# Nanobody mutations against an ACB domain-containing protein

The target was an ACB domain-containing protein from Mesangiospermae.

Target sequence: MGLKEDFEEYAEKAKALPETQSTSNEDKLILYGLFKHATVGVANTARPGMCNMRERAKWDAWEAVKDKSKEEAMNDYITKVKQLQEEAAAAGAC

Starting nanobody, numbered sequentially along the chain: QVQLQESGGGLVQAGGSLRLSCAASGNPFSLLIMGWYRQAPGKEREFVAAIRILGRTEYADSVKGRFTISRDNAKNTVYLQMNSLKPEDTAVYYCASRSSGYWGQGTQVTVSS

In silico complex, binder last:
Amino acid sequence: MGLKEDFEEYAEKAKALPETQSTSNEDKLILYGLFKHATVGVANTARPGMCNMRERAKWDAWEAVKDKSKEEAMNDYITKVKQLQEEAAAAGAC
Amino acid sequence: QVQLQESGGGLVQAGGSLRLSCAASGNPFSLLIMGWYRQAPGKEREFVAAIRILGRTEYADSVKGRFTISRDNAKNTVYLQMNSLKPEDTAVYYCASRSSGYWGQGTQVTVSS
């Protein structure tokens, strides 16, 4: 199974993570930045202004991973989703 | 939330070409699989083509070789290049997010013989 297929699989699985209490806003931003880099590449828009702090945080998370290759971003995304899934399973087991 | 806006429909002669566009906005995680569907008068909506976030495509048998789906992730836009159009391609064409169930309002394509 190839890296692109694995990335797509874990991107689908990750759609359930925002609904869990174990996934923090920081984790969501990390996933967002890696996803954007894997699918678009380096940020191609201006940093949002202070009136839109949510979009600004998302852009900053995207910019933070600009030095990774797309392949590194795909791998890191998959790893992060697996980690968050394990944390969510542990939290729900109680 | 995802908003999808189709454009590029119109009237074209048989054998002609059209390119449809679908501008998407909103949550990028809801755009993992994008597709085009169509509905002719008196018929059920049918699948035309789909494309995954990293570019893998799927086509209905009736359009293979004539239609090409593509996407530009930087612009959040999905395209359908329709070549060698036939009168039976006449329909309202809808853009959809297969992964999340959002739909556009549709764009009319009419192919005259």

All structures and binding effects described here were computed, not measured.

## P28Y/I33L

This CDR1 pair was predicted to strengthen binding over the starting design. Binder Pro28 had touched only target Tyr32, whereas tyrosine also reached Phe35 and Tyr77 and hydrogen-bonded to the latter, a plausible fit for an aromatic patch with a polar group. Binder Phe29 shifted from target Tyr32 and Phe35 toward Ala14 and Lys15, and framework Asn73 gained packing against target Thr39. Binder Ile33 had grazed target Glu12, and leucine made no lasting contact. Neither mutation was tested alone, and both entered the baseline.

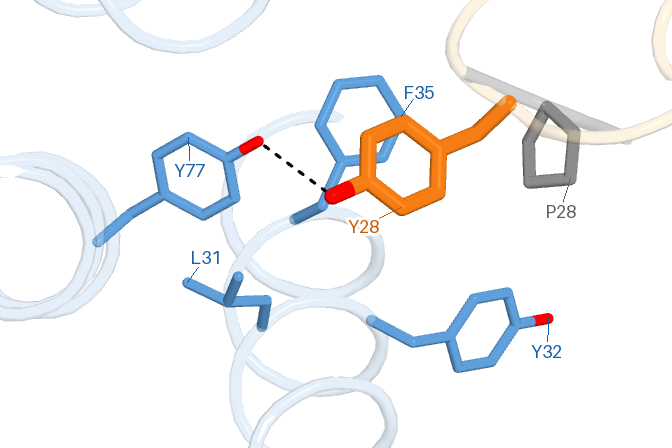
P28Y beside target Leu31, Tyr32, Phe35 and Tyr77, with the old side chain gray, the new one orange and target residues blue. Throughout, dashed lines are the polar contacts of just the one model drawn; the description keeps to bonds found in a majority of the models.

## Y28P/L33I/S99G

The design scored far below the baseline, with no reliable binding pose. It undid both earlier mutations, giving up the aromatic contacts of binder Tyr28. It also replaced CDR3 Ser99, whose backbone had hydrogen-bonded to target Lys15. Glycine can make that bond too, but may have loosened the loop.

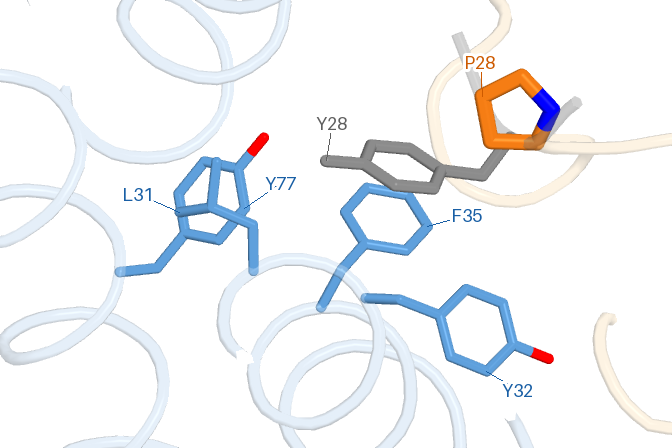
Y28P laid onto the baseline pose, near target Tyr32, Phe35 and Tyr77.

## Y28F/R52Q/R56H

These mutations were predicted to weaken binding greatly, and the complex could not be modelled with confidence. Binder residue 28 lost the hydroxyl that bonded to target Tyr77. In CDR2, Arg52 had rested against target Glu8, and Arg56 had formed salt bridges with Glu5 and Glu8. Removing two positive charges beside this acidic stretch may have contributed.

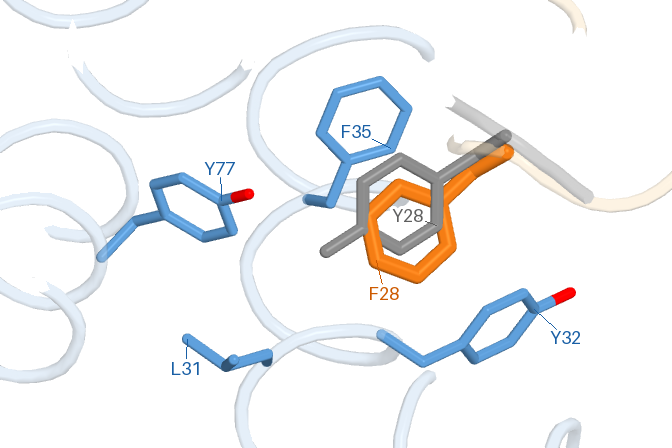
Y28F with target Leu31, Tyr32, Phe35 and Tyr77.

## F29G/L32M/R56F

This combination also scored far below the baseline, leaving the nanobody's placement uncertain. Glycine removed the binder ring that had covered target Ala14, Lys15 and Pro18. Methionine changed the shape of binder residue 32, which had fitted against target Ala11, Glu12 and Phe35, and phenylalanine could not replace the salt bridges of Arg56. The three effects could not be separated.

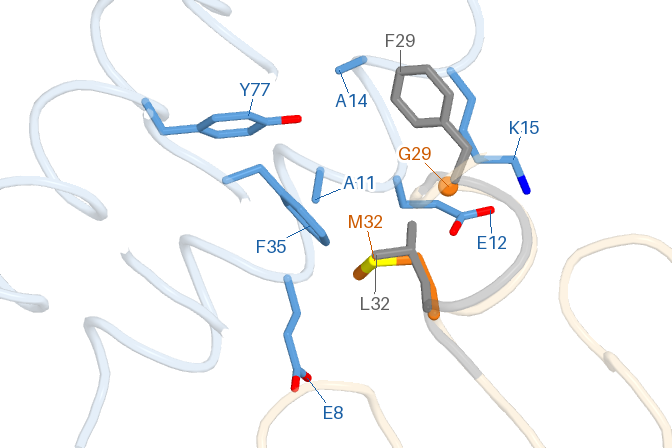
L32M and F29G near target Ala11, Glu12, Ala14, Lys15 and Phe35.

## Y28F/F29V

The pair was predicted to weaken binding. Binder Phe28 touched target Phe35 and Lys36, but lost Tyr32 and Tyr77, hydrogen bond included. The smaller binder Val29 kept only target Lys15. An aromatic ring alone thus did not reproduce the contacts of Tyr28, although either mutation could have caused the decline.

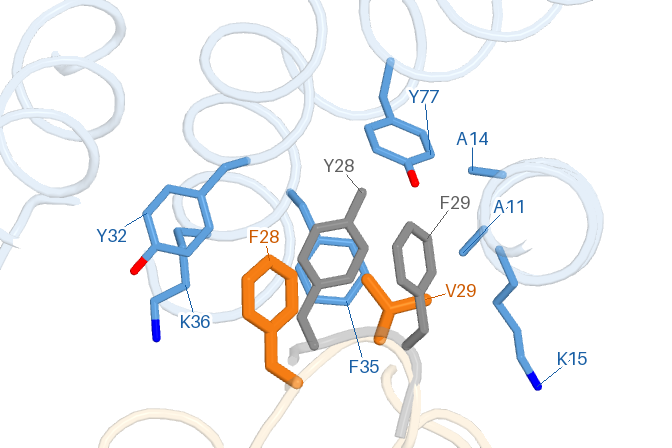
Y28F and F29V with target Lys15, Tyr32, Phe35, Lys36 and Tyr77.

## L32I/I53L

Swapping these isomers put the design far below the baseline, without a dependable pose. Binder Leu32 and CDR2 Ile53 had both leaned on target Phe35, with Ile53 also meeting Glu8 and Thr39. Size and hydrophobicity were preserved, which suggested that side-chain branching mattered at one or both positions.

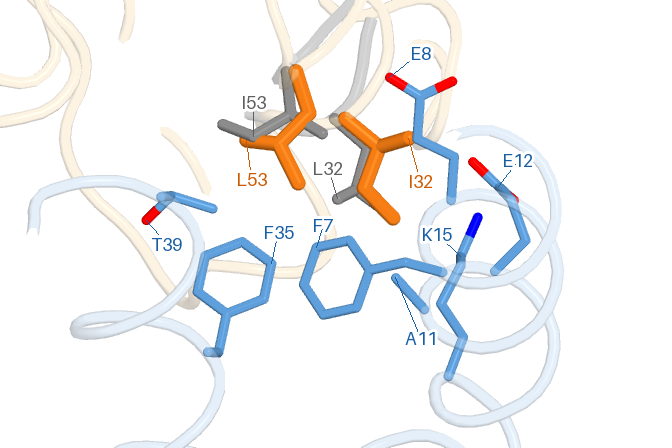
I53L and L32I near target Glu8, Ala11, Glu12, Phe35 and Thr39.

## F29L/R52S

Predicted binding was essentially unchanged, and the baseline was retained. Binder Leu29 kept target Ala14 and Lys15 but not Pro18, while Ser52 hydrogen-bonded to target Glu8 where arginine had packed against it. Binder Leu54 lost target Thr39, and binder Arg56 lost its salt bridge to Glu5. The new bond may have offset these losses. Neither Phe29 nor Arg52 appeared indispensable.

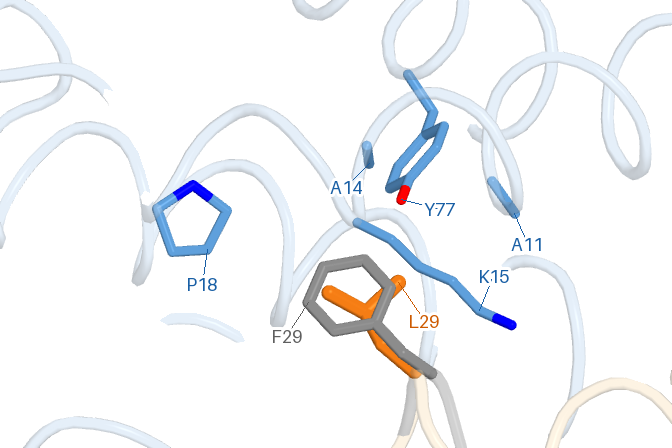
F29L beside target Ala14, Lys15 and Pro18.

## Y28I/L32F

A large weakening of binding was predicted, and no convincing pose emerged. Isoleucine at binder position 28 offered neither a ring for the target's aromatic patch nor a hydroxyl for Tyr77. Phenylalanine at position 32 may also have been too bulky for the space beside target Ala11 and Phe35.

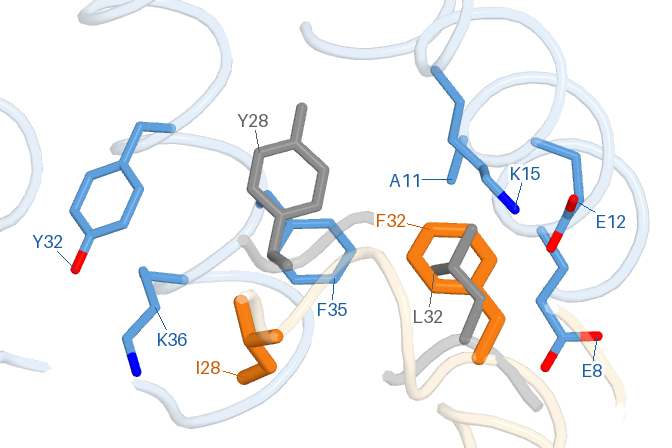
L32F and Y28I near target Ala11, Glu12, Tyr32 and Phe35.

## F29L/R52Y/S99T

The design fell far below the baseline and could not be placed reliably. Because F29L had been tolerated alongside R52S, the other mutations were likelier causes. One put a bulky ring at the binder position facing target Glu8. The other added a branch where the binder's backbone had bonded to target Lys15.

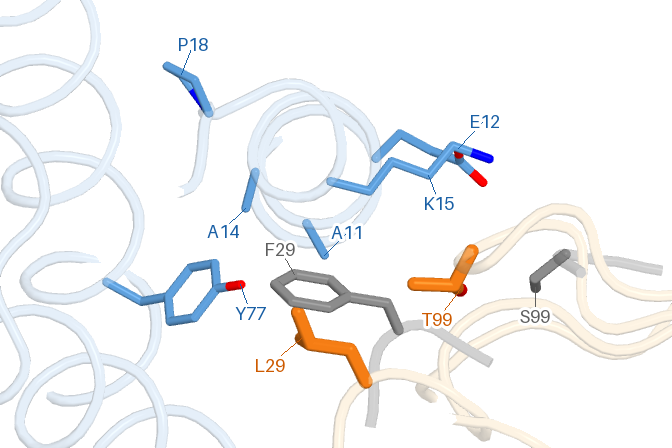
F29L and S99T with target Glu12, Ala14, Lys15 and Pro18.

## L54S/R56S/S99G

Shortening these side chains was predicted to weaken binding severely, with no trustworthy pose. Binder Leu54 in CDR2 had nestled among target Lys4, Phe7, Glu8, Thr39 and Met74, and its backbone had bonded to Glu8. Serine would probably leave much of that largely nonpolar pocket empty. The design also gave up the charge of binder Arg56 and the side chain of Ser99.

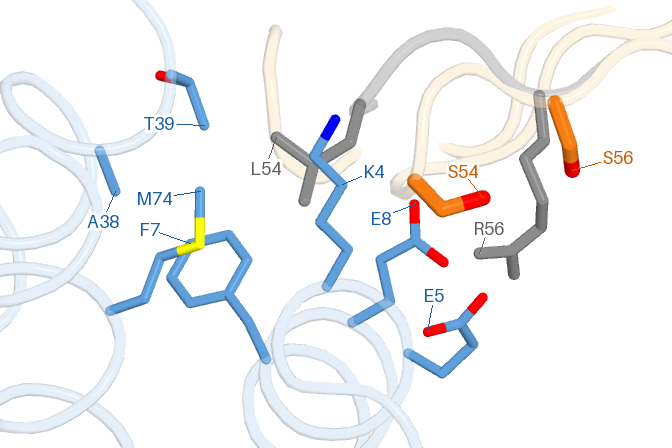
L54S and R56S laid onto the baseline pose, near target Lys4, Glu5, Phe7, Glu8 and Met74.

## Y28F/F29I/L32H

This CDR1 triple scored far below the baseline, and its binding mode was unresolved. It removed the hydroxyl directed at target Tyr77 and reshaped the side chain facing target Ala14 and Lys15. It also put a polar ring where binder Leu32 had met target Ala11 and Phe35, a potentially poor match for those nonpolar neighbors.

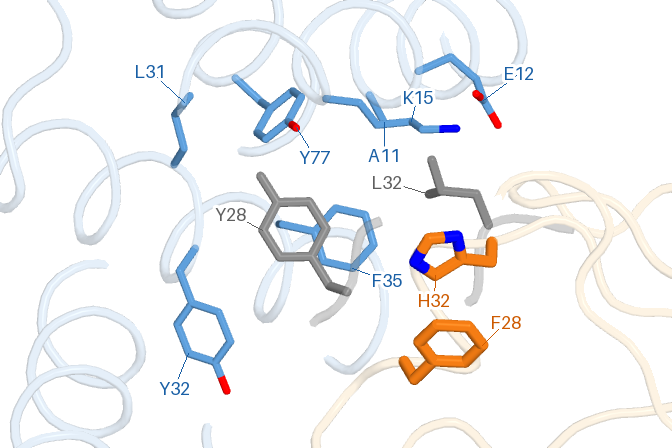
L32H and Y28F laid onto the baseline pose, near target Ala11, Tyr32, Phe35 and Tyr77.

## Y28V/L54G/R56K

Binding was predicted to be much weaker, and no pose was well supported. Lysine preserved the positive charge at binder position 56. However, valine could not bond to target Tyr77 through its side chain, and glycine left nothing to fill the pocket by target Phe7 and Met74. Retaining the charge did not make up for the combined changes.

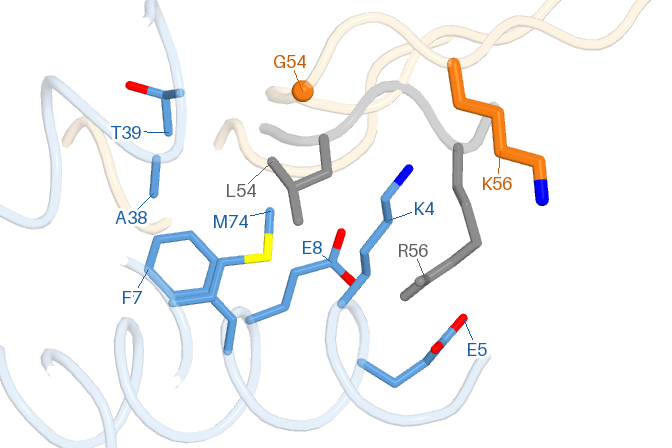
L54G and R56K near target Lys4, Glu5, Phe7, Glu8 and Met74.

## L54M

This single mutation was predicted to strengthen binding and joined the baseline. Binder Met54 kept the packing against target Lys4, Phe7, Glu8 and Met74 and the backbone bond to Glu8, but lost Thr39. No new contact explained the gain. The flexible, unbranched side chain may simply have fitted the pocket more comfortably.

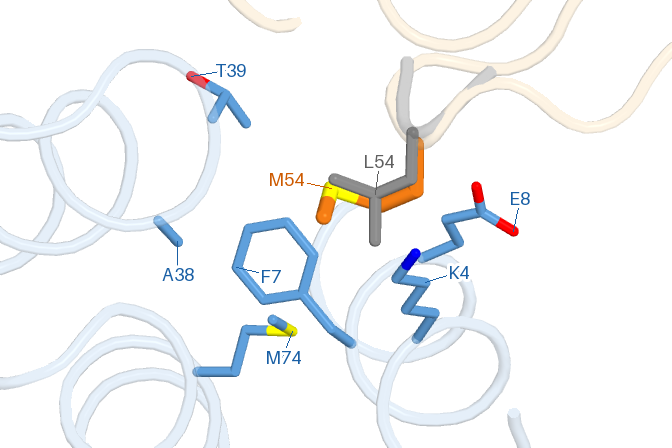
L54M among target Lys4, Phe7, Glu8, Thr39 and Met74.

## L32H

On its own, this mutation scored far below the baseline and left no credible pose. Binder Leu32 had packed against target Ala11, Glu12 and Phe35, a surface that a flat, polar histidine probably suited poorly. Methionine, isoleucine and phenylalanine had also appeared in poorly scoring designs, hinting that leucine's shape mattered, though only histidine was tested alone.

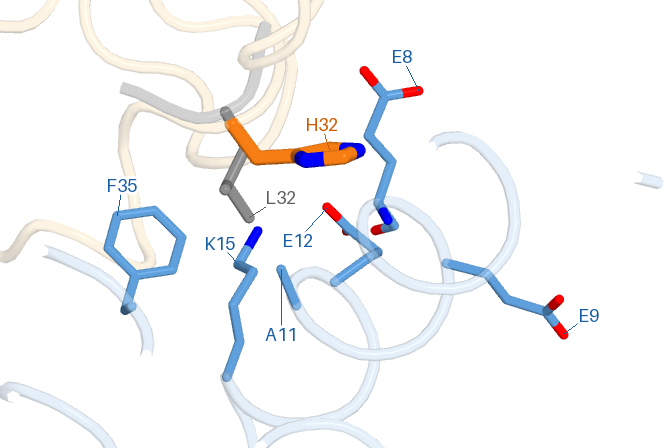
L32H near target Ala11, Glu12 and Phe35.

## F29N/I53V/S99N

The design scored above the baseline, and all three mutations were carried forward. Binder Asn99 kept the backbone bond to target Lys15 and added a hydrogen bond to Glu12, whose carboxylate is a natural partner for an amide. Packing decreased elsewhere: binder Asn29 touched only target Lys15, and binder Val53 kept Glu8 and Thr39 but lost Phe35. The new bond was a plausible source of the gain, but its contribution was not isolated.

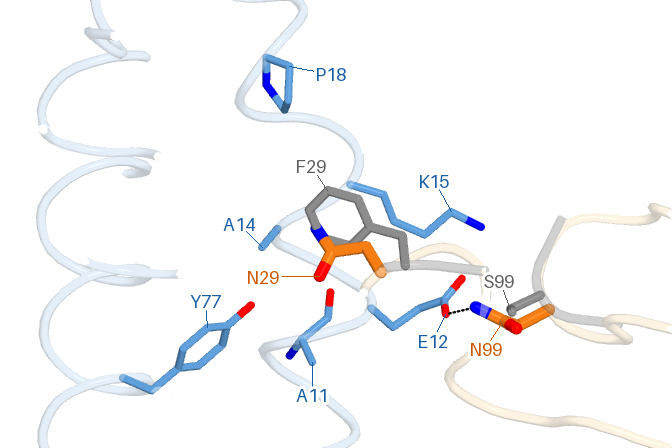
F29N and S99N with target Glu12, Ala14, Lys15 and Pro18.

## S100Q

Glutamine at this CDR3 position was predicted to weaken binding. Like the binder's original serine, it only brushed target Lys15, so the contacts did not account for the decline.

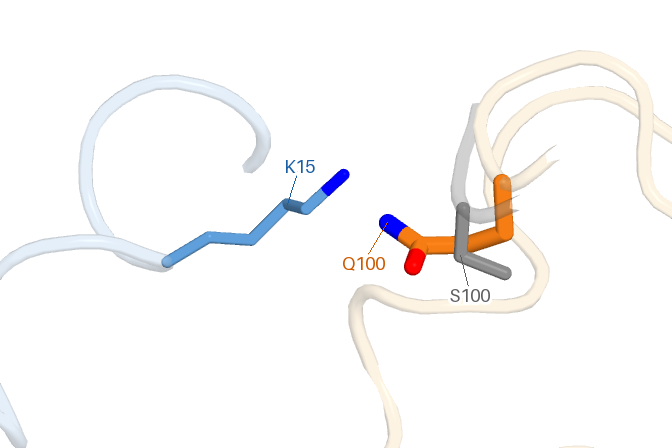
S100Q beside target Lys15.

## N99Y

This mutation scored below the baseline. Binder Tyr99 made no persistent target contact, losing both the hydrogen bond to Glu12 and the backbone bond to Lys15. Binder Asn29 gained a bond to the backbone of target Ala11, which evidently did not compensate. The large ring may have kept CDR3 from settling against the helix.

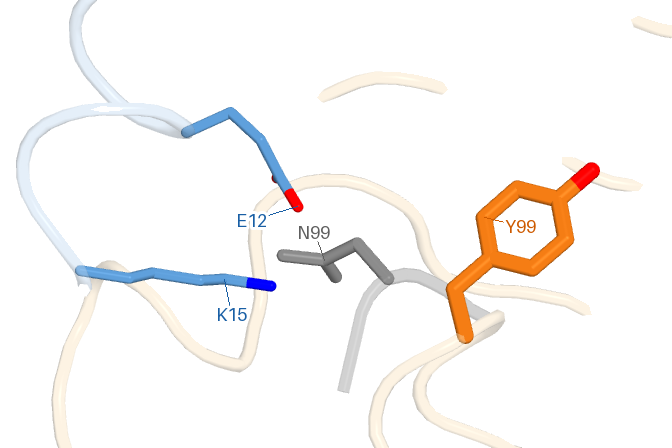
N99Y with target Glu12 and Lys15.

## Y28V/N29Y/N99H

These mutations were predicted to weaken binding greatly. Binder Val28 kept target Tyr32 and Phe35 but lost Tyr77. Binder Tyr29 took over the hydrogen bond to Tyr77 and packed against target Ala11, Ala14 and Lys15. Binder His99 touched and bonded to target Glu12 but lost the backbone bond to Lys15. The contacts did not readily explain so large a drop, but moving the Tyr77 bond to a neighboring residue was not enough to prevent it.

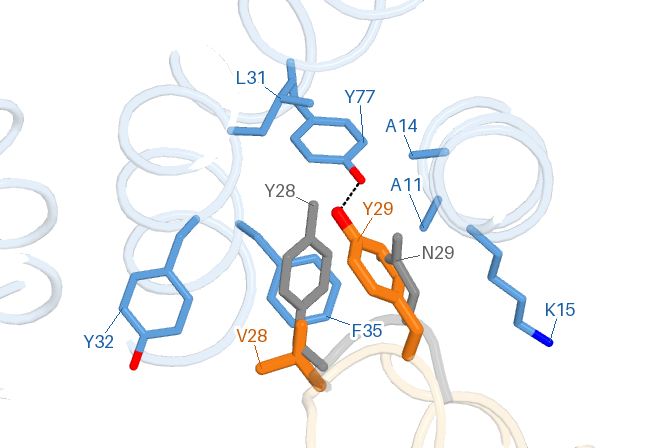
N29Y and Y28V near target Ala11, Ala14, Lys15, Tyr32, Phe35 and Tyr77.

## Y28I/R52G/M54F

The design scored below the baseline. Binder Ile28 kept target Tyr32 and Phe35 but lost Tyr77, and Gly52 no longer reached target Glu8. Binder Phe54 occupied the pocket and regained target Thr39, yet lacked the backbone bond to Glu8, perhaps because its ring displaced the loop. Binder Asn29 gained bonds to target Tyr77 and the Ala11 backbone, and binder Asn73 gained a backbone bond to target Lys36, without restoring the baseline's standing.

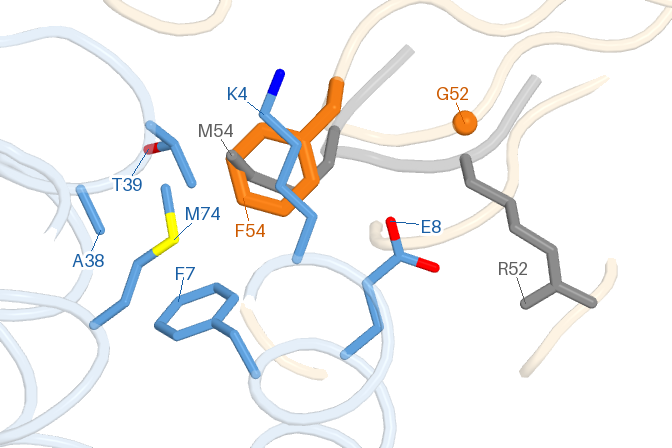
M54F and R52G near target Lys4, Phe7, Glu8, Thr39 and Met74.

## What the predictions favored

The best design carried P28Y/F29N/I33L/I53V/L54M/S99N. It scored far above the starting nanobody and had a confidently modelled interface.

Best design: QVQLQESGGGLVQAGGSLRLSCAASGNYNSLLLMGWYRQAPGKEREFVAAIRVMGRTEYADSVKGRFTISRDNAKNTVYLQMNSLKPEDTAVYYCASRNSGYWGQGTQVTVSS

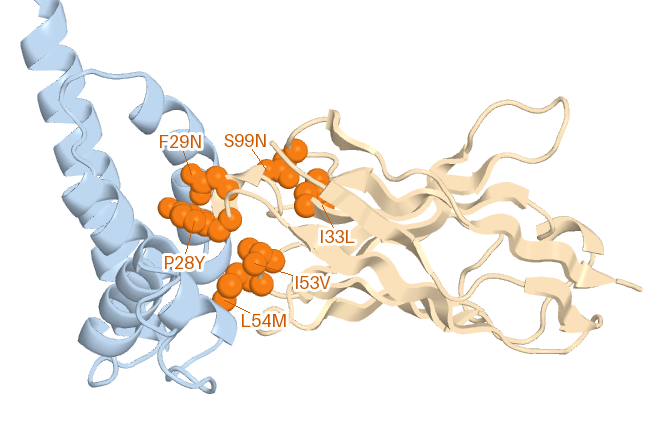
The final complex, with the target pale blue, the binder pale orange and side chains that differ from the start as orange spheres.

The predictions favored three main side chains on the binder. Tyrosine at position 28 covered target Tyr32, Phe35 and Tyr77 and hydrogen-bonded to Tyr77. Leucine at 32 fitted against target Ala11, Glu12 and Phe35. Flexible, nonpolar methionine at 54 occupied the pocket formed by target Lys4, Phe7, Glu8 and Met74 while preserving a backbone bond to Glu8.

Around these, the best design used a compact amide, binder Asn99, to bond with target Glu12 while its backbone held Lys15. Binder Arg52 and Val53 lay against target Glu8, with Val53 also meeting Thr39. In the framework, Asn73 bonded to the backbone of target Thr39, and Ala74 touched target Val40. Binder position 29 did not need a large hydrophobic side chain, and position 52 tolerated serine in one pairing.

Single mutations argued against histidine at binder position 32, tyrosine at 99 and glutamine at 100. Combined mutations, a weaker form of evidence, argued against replacing Tyr28, changing the shape of Leu32 or shrinking residue 54. Every design that replaced Arg56 also scored poorly, but it was never changed alone, and its salt bridges were not among the final contacts. Overall, the predictions favored well-fitted side chains and preserved backbone hydrogen bonds over added bulk.